Engineer: The target is putative defensin-like protein 187 from Brassicaceae: MKNSSIMFVLIVVFLISSSENQKMVGEAKQCKTGWACFGEDACKEKCMAKYKGVGTVTYFPFPPETIIIYCECLYDC

The starting binder is a nanobody, numbered sequentially along its chain: QVQLVESGGALVQPGGSLRLSCAASGFTDPIPYPRWYRQAPGKEREWVAGMNIVDNSISYEDSVKGRFTISRDDARNTVYLQMNSLKPEDTAVYYCNVFSDKEYWGQGTQVTVSS

Modelled complex:
Amino acid sequence: MKNSSIMFVLIVVFLISSSENQKMVGEAKQCKTGWACFGEDACKEKCMAKYKGVGTVTYFPFPPETIIIYCECLYDC
Amino acid sequence: QVQLVESGGALVQPGGSLRLSCAASGFTDPIPYPRWYRQAPGKEREWVAGMNIVDNSISYEDSVKGRFTISRDDARNTVYLQMNSLKPEDTAVYYCNVFSDKEYWGQGTQVTVSS
Repeated sequence: MKNSSIMFVLIVVFLISSSENQKMVGEAKQCKTGWACFGEDACKEKCMAKYKGVGTVTYFPFPPETIIIYCECLYDC
Repeated sequence: QVQLVESGGALVQPGGSLRLSCAASGFTDPIPYPRWYRQAPGKEREWVAGMNIVDNSISYEDSVKGRFTISRDDARNTVYLQMNSLKPEDTAVYYCNVFSDKEYWGQGTQVTVSS
């Protein structure tokens, strides 16, 4: 019981320290930009070419009758 | 800089026709969602017509169906609204609207339909 409790505490402390050490060391700044696009391929291509970033499409309603395809571009800045 | 400039608004008699133009400048990519809106005095701005270039669909507000036609000329980066069989209730300021990195509006062009 005492040995199990001590090992439990050490494991928890180690896991907490490992989790903090597993966080990205160095704070890469992430910037976000976006634009209406024609689809996923165009989004990824422009985001890589212009920003060296990762492009992901999202969809949202733009009333009254349009669903917008929007490119979200994440990049290091 | 990005700009939208409407033109072609005029005073016209009922039953007449006008063609509005929206010249877009400063955009580096094709614009998938051009639209026309209008605002009559004392009323809220209302959607009139739109194109979805991604799926090649076109839609109109019910009161203008069969009378108005939205189109575009990619070579000139210009969107049009052909308005036929004009009625006094079509009197409004007409606005071009596009979505790119954000929503953009032109300054508007006045259409007045009166005898």

Where do they meet?

Analyst: Mainly along the target's strands, at A36, F60, F62 and T66 through Y70, with loop residues such as F38 and P64 and helical K46 also involved. All structures and binding effects here are computed estimates that experiments would have to confirm. Each step is compared with the incumbent, the best design so far.

Engineer: Take R35V+N52Y. The binder's R35, in CDR1, lies against target F62 and hydrogen-bonds to T66 and the backbone of F62 and P63. N52, in CDR2, only grazes T66 and I67.

Analyst: That is a large predicted loss, with no reliable binding pose. Valine cannot supply arginine's side-chain hydrogen bonds, and tyrosine may crowd the site, but either change could be responsible.

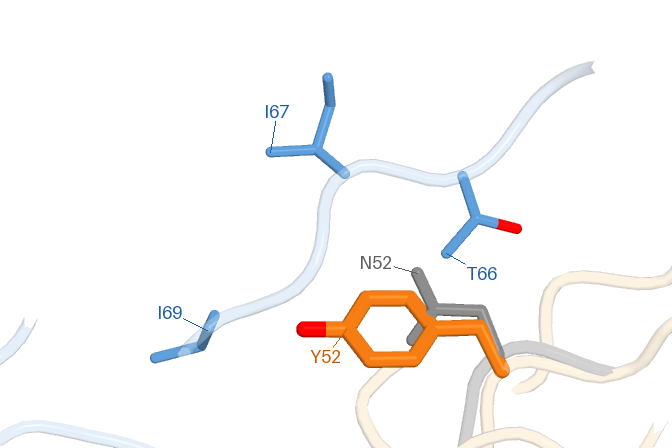
N52Y on the earlier pose near T66, I67 and I69, with the old side chain gray, the new one orange and target residues blue. These views use one predicted model apiece and draw its polar contacts as dashes; the discussion ignores those that don't recur across predictions.

Engineer: What about E103T in CDR3, where the glutamate rests against target F62?

Analyst: Predicted affinity is about the same, and the starting design stays. Threonine makes no lasting target contact, while binder S59 picks up target E65. The contact between E103 and F62 looks dispensable.

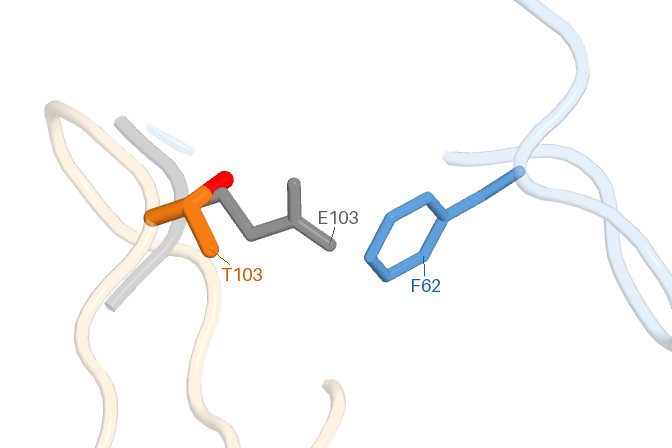
E103T beside target F62.

Engineer: And S100K? This CDR3 serine shares a backbone-to-backbone hydrogen bond with target A36.

Analyst: The modelled interaction gets much weaker, and the pose becomes uncertain. Lysine has the same backbone atoms, so its length or charge probably suits this close approach to the strand poorly.

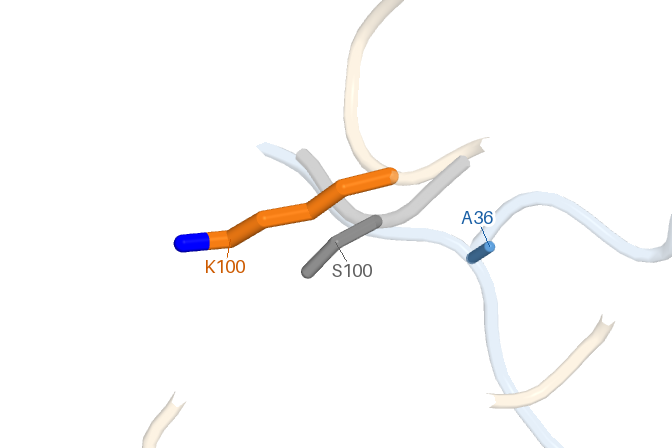
S100K beside target A36.

Engineer: How does N52H+F99I fare? N52 skims T66 and I67, while the binder's F99, in CDR3, sits among target A36, F60, F62, I68 and Y70.

Analyst: It ranks lower and has no dependable pose. Isoleucine is hydrophobic but may not fill this aromatic patch as a flat ring does. The histidine could also contribute.

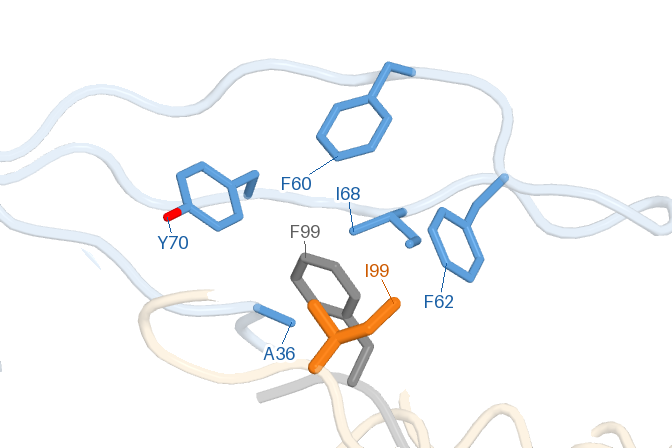
F99I with target A36, F60, F62, I68 and Y70.

Engineer: Consider P30E+S100T. P30, in CDR1, touches target F38, and S100 has its backbone bond to A36.

Analyst: The pair gives a predicted gain and becomes the incumbent. Both contacts persist, while binder N52 now hydrogen-bonds to T66 and S59 meets E65. Removing proline may relax CDR1, and compact, beta-branched threonine favors a strand-like backbone. Neither change can take the credit alone.

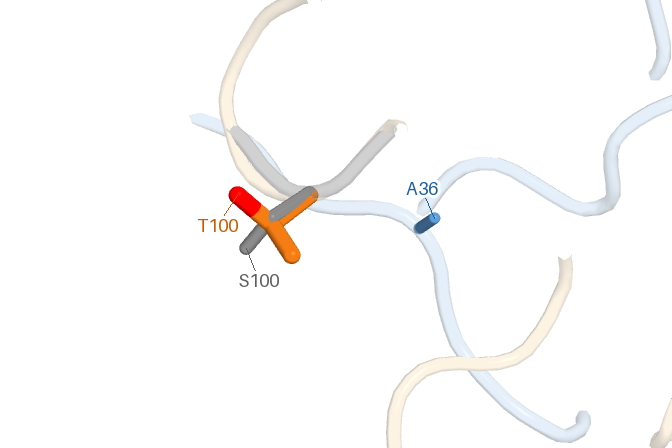
S100T beside target A36.

Engineer: What does P32V+Y33G do to that design? In CDR1, P32 contacts target A36 and F38. Y33 lies against A36 and I68 and hydrogen-bonds to the I69 backbone.

Analyst: It is predicted to destabilize the complex severely, leaving no trustworthy pose. Glycine removes both ring and hydroxyl, and swapping out proline as well may leave the loop too flexible.

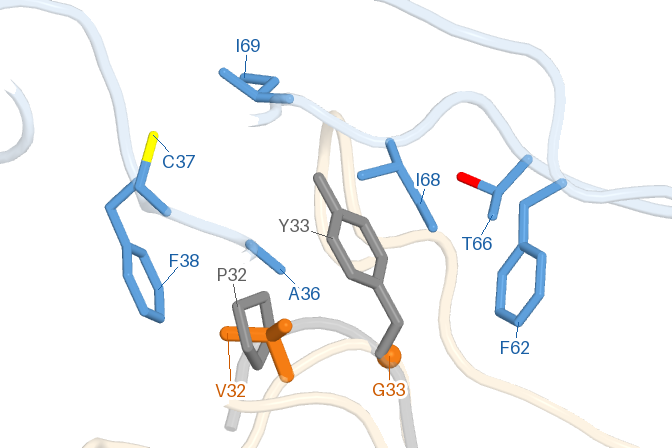
Y33G and P32V on the earlier pose, near target A36, F38, I68 and I69.

Engineer: Then Y33K+G50A? Y33 has those same partners, and G50, in CDR2, just brushes target E65.

Analyst: This ranks far lower, and its placement is unclear. Lysine would bring a charge to the nonpolar surface of A36 and I68, though alanine's added methyl may also be unwelcome.

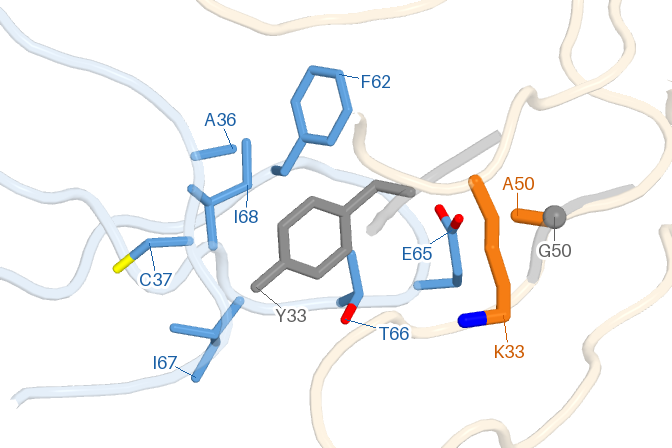
Y33K and G50A on the earlier pose, near target A36, E65 and I68.

Engineer: What of S57K, at a CDR2 position with no persistent target contact?

Analyst: The ranking is essentially unchanged, so the incumbent stays. Lysine finds no steady partner either, which suggests the position lies outside the interface.

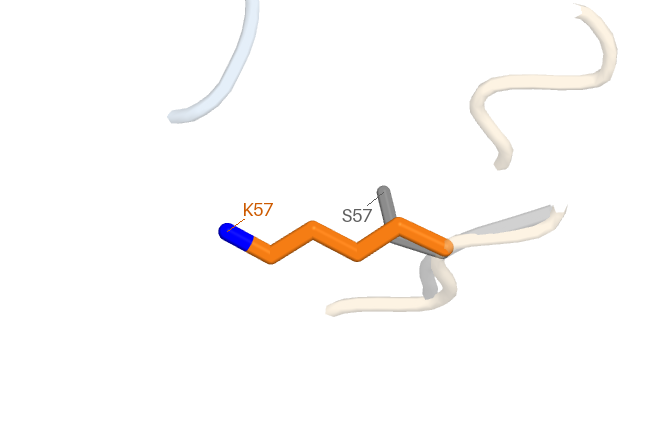
S57K, with no target residue close enough to draw.

Engineer: Take R35F+F99Y. In the incumbent, R35 keeps its F62 and P63 contacts and forms a salt bridge with target E65. F99 nestles against F60, F62, I68 and Y70.

Analyst: Predicted affinity is much lower, and no convincing pose emerges. Phenylalanine cannot replace arginine's salt bridge or hydrogen bonds, while tyrosine may push a hydroxyl into a hydrophobic patch. Their effects cannot be separated.

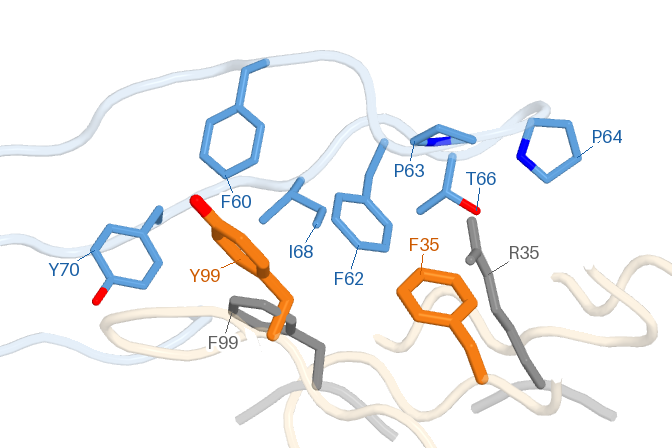
F99Y and R35F with target F60, F62, P63, I68 and Y70.

Engineer: How about D101M? This CDR3 aspartate has only glancing contact with target G34, W35 and Y70.

Analyst: There is no clear predicted gain or loss, and the change is not kept. M101 hydrogen-bonds to Y70 through its backbone, which needs no particular side chain, so methionine seems to add little.

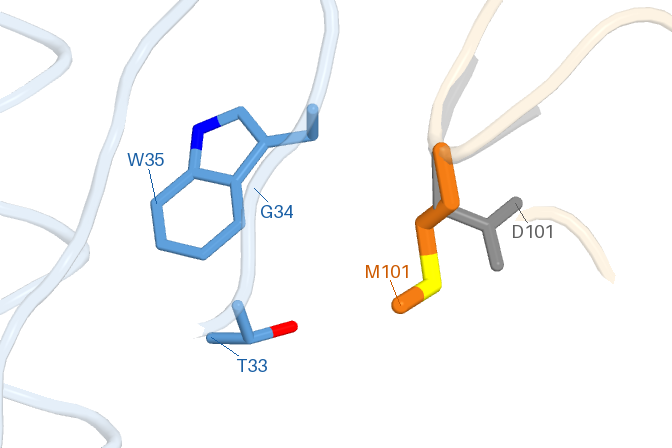
D101M near target T33, G34 and W35.

Engineer: And F99E+D101E, replacing the ring against F60, F62, I68 and Y70 along with that lightly engaged aspartate?

Analyst: The modelled interaction gets far weaker, with no well-defined pose. Position 101 tolerates methionine, so suspicion falls mainly on position 99, where a carboxylate would be costly to bury among hydrophobic residues.

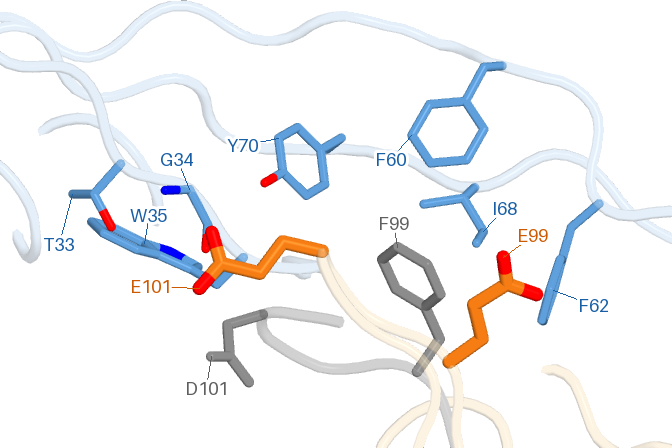
F99E and D101E on the earlier pose, near target W35, F60, F62, I68 and Y70.

Engineer: What happens with E30D+E103M? The binder's E30 touches target F38, and E103 touches F62.

Analyst: It ranks level with the incumbent, which stays. Both new residues keep those contacts, and binder F99 also reaches A36. Apparently either acid serves at position 30, and a more hydrophobic residue at 103 brings no evident benefit.

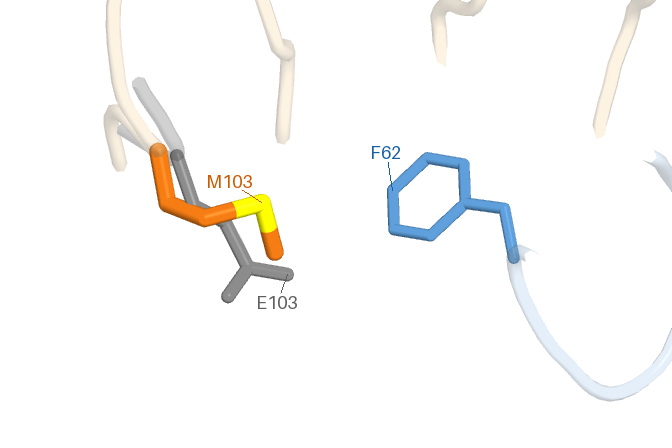
E103M beside target F62.

Engineer: Consider I53L in CDR2, where isoleucine leans on target F38.

Analyst: Predicted affinity is higher, making this the new incumbent. Leucine touches the same F38, so the contacts do not explain the gain. Moving the branch point away from the backbone may ease the fit.

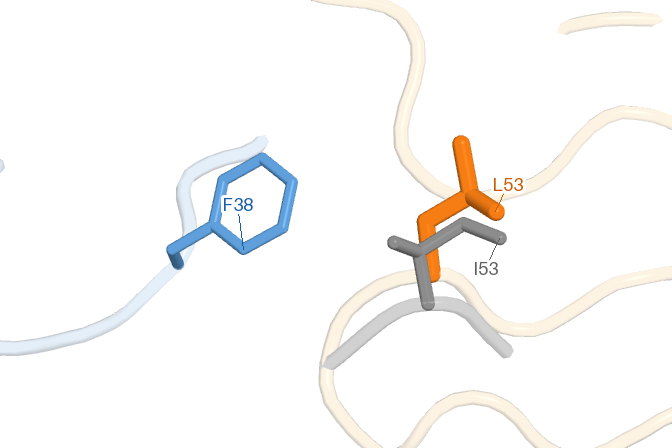
I53L beside target F38.

Engineer: What about P32L on that background? The proline contacts target A36 and F38.

Analyst: It is predicted to stabilize the complex and is carried forward. L32 touches A36, C37 and F38, while binder L53 loses its F38 contact. The larger hydrophobic side chain probably covers this patch better, perhaps taking over some of L53's role.

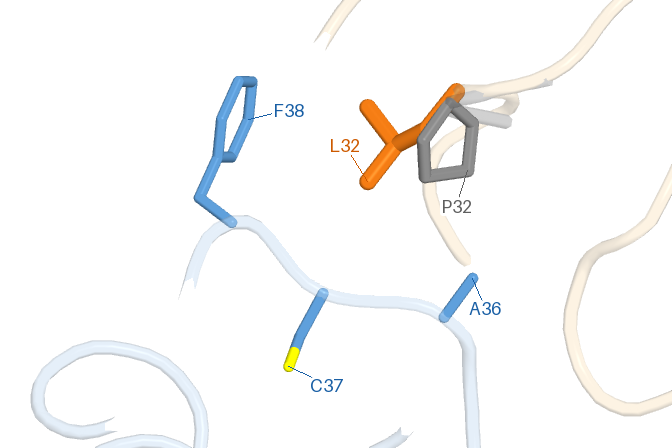
P32L with target A36, C37 and F38.

Engineer: And Y33F? The tyrosine now contacts target A36, T66 and I68, and hydrogen-bonds to the I69 backbone.

Analyst: The result is a predicted loss, so tyrosine stays. Phenylalanine still touches A36 and I68 but loses T66 and the hydrogen bond. Only the hydroxyl differs, which suggests it helps anchor the binder to that strand.

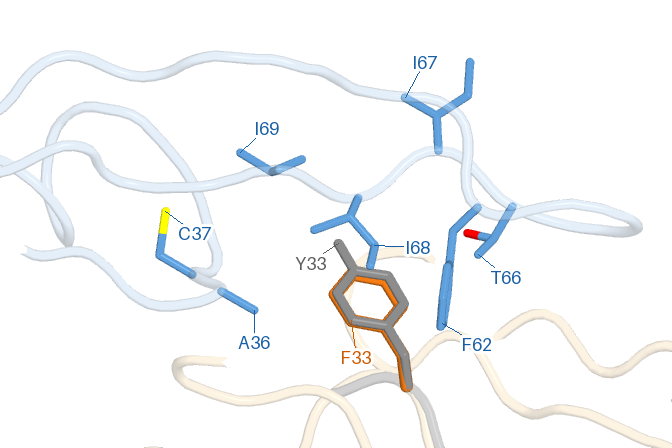
Y33F with target A36, T66, I68 and I69.

Engineer: How does L32I+F99T compare? L32 covers target A36, C37 and F38, and F99 meets F60, F62, I68 and Y70.

Analyst: It ranks much lower. I32 keeps C37 and F38 but loses A36, and T99 only skims A36 and F62. Binder L53 and V54 gain contacts with F38 and I69, respectively. However, D29 leaves W35, E103 leaves F62, and R35 loses its bond to the F62 backbone. Threonine is probably too small for the aromatic patch, though I32 may share the blame.

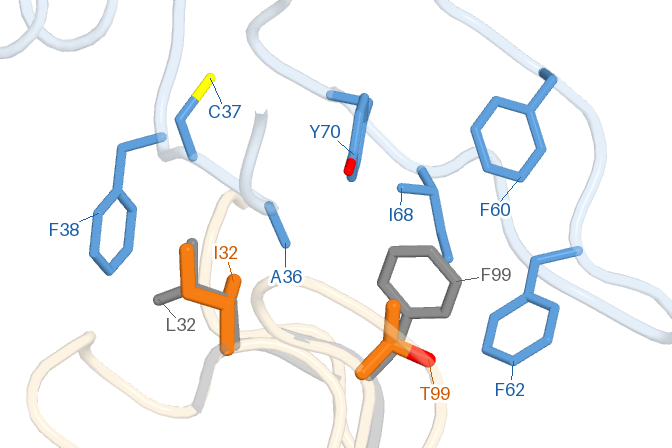
F99T and L32I with target A36, C37, F38, F60, F62, I68 and Y70.

Engineer: Which design comes out best overall?

Analyst: The one carrying P30E+P32L+I53L+S100T, which ranks far higher than the start and has a confidently predicted interface: QVQLVESGGALVQPGGSLRLSCAASGFTDEILYPRWYRQAPGKEREWVAGMNLVDNSISYEDSVKGRFTISRDDARNTVYLQMNSLKPEDTAVYYCNVFTDKEYWGQGTQVTVSS

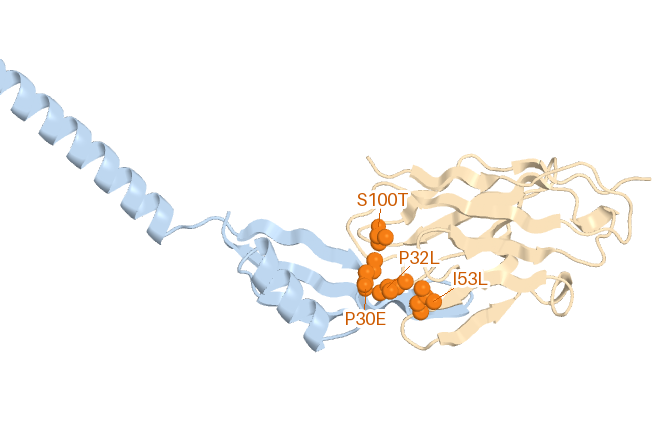
The final complex, with the target pale blue, the binder pale orange and side chains that differ from the start as orange spheres.

Engineer: So what does this target want from a binder?

Analyst: The predictions favor hydrophobic cover for its exposed side chains, combined with hydrogen bonds to its backbone. On the binder, that means phenylalanine at 99 against target F60, F62, I68 and Y70, and leucine at 32 over A36, C37 and F38. Tyrosine at 33 supplies both a ring and a bond to the I69 backbone. Arginine at 35 reaches the backbone of F62 and P63 and pairs with E65. Every replacement of F99 or R35 accompanies a predicted loss, though always alongside another change, so the evidence is less direct than for Y33.

Around that core, the predictions favor leucine over isoleucine at 53 and a compact residue at 100, beside target A36. Threonine there is supported only together with glutamate at 30. Positions 57, 101 and 103 look tolerant, but show no predicted gain from the changes tried. Avoid lysine at 100, losing the hydroxyl at 33, stripping out R35's polar contacts, and putting small or charged side chains where Y33 and F99 meet the target's hydrophobic surface.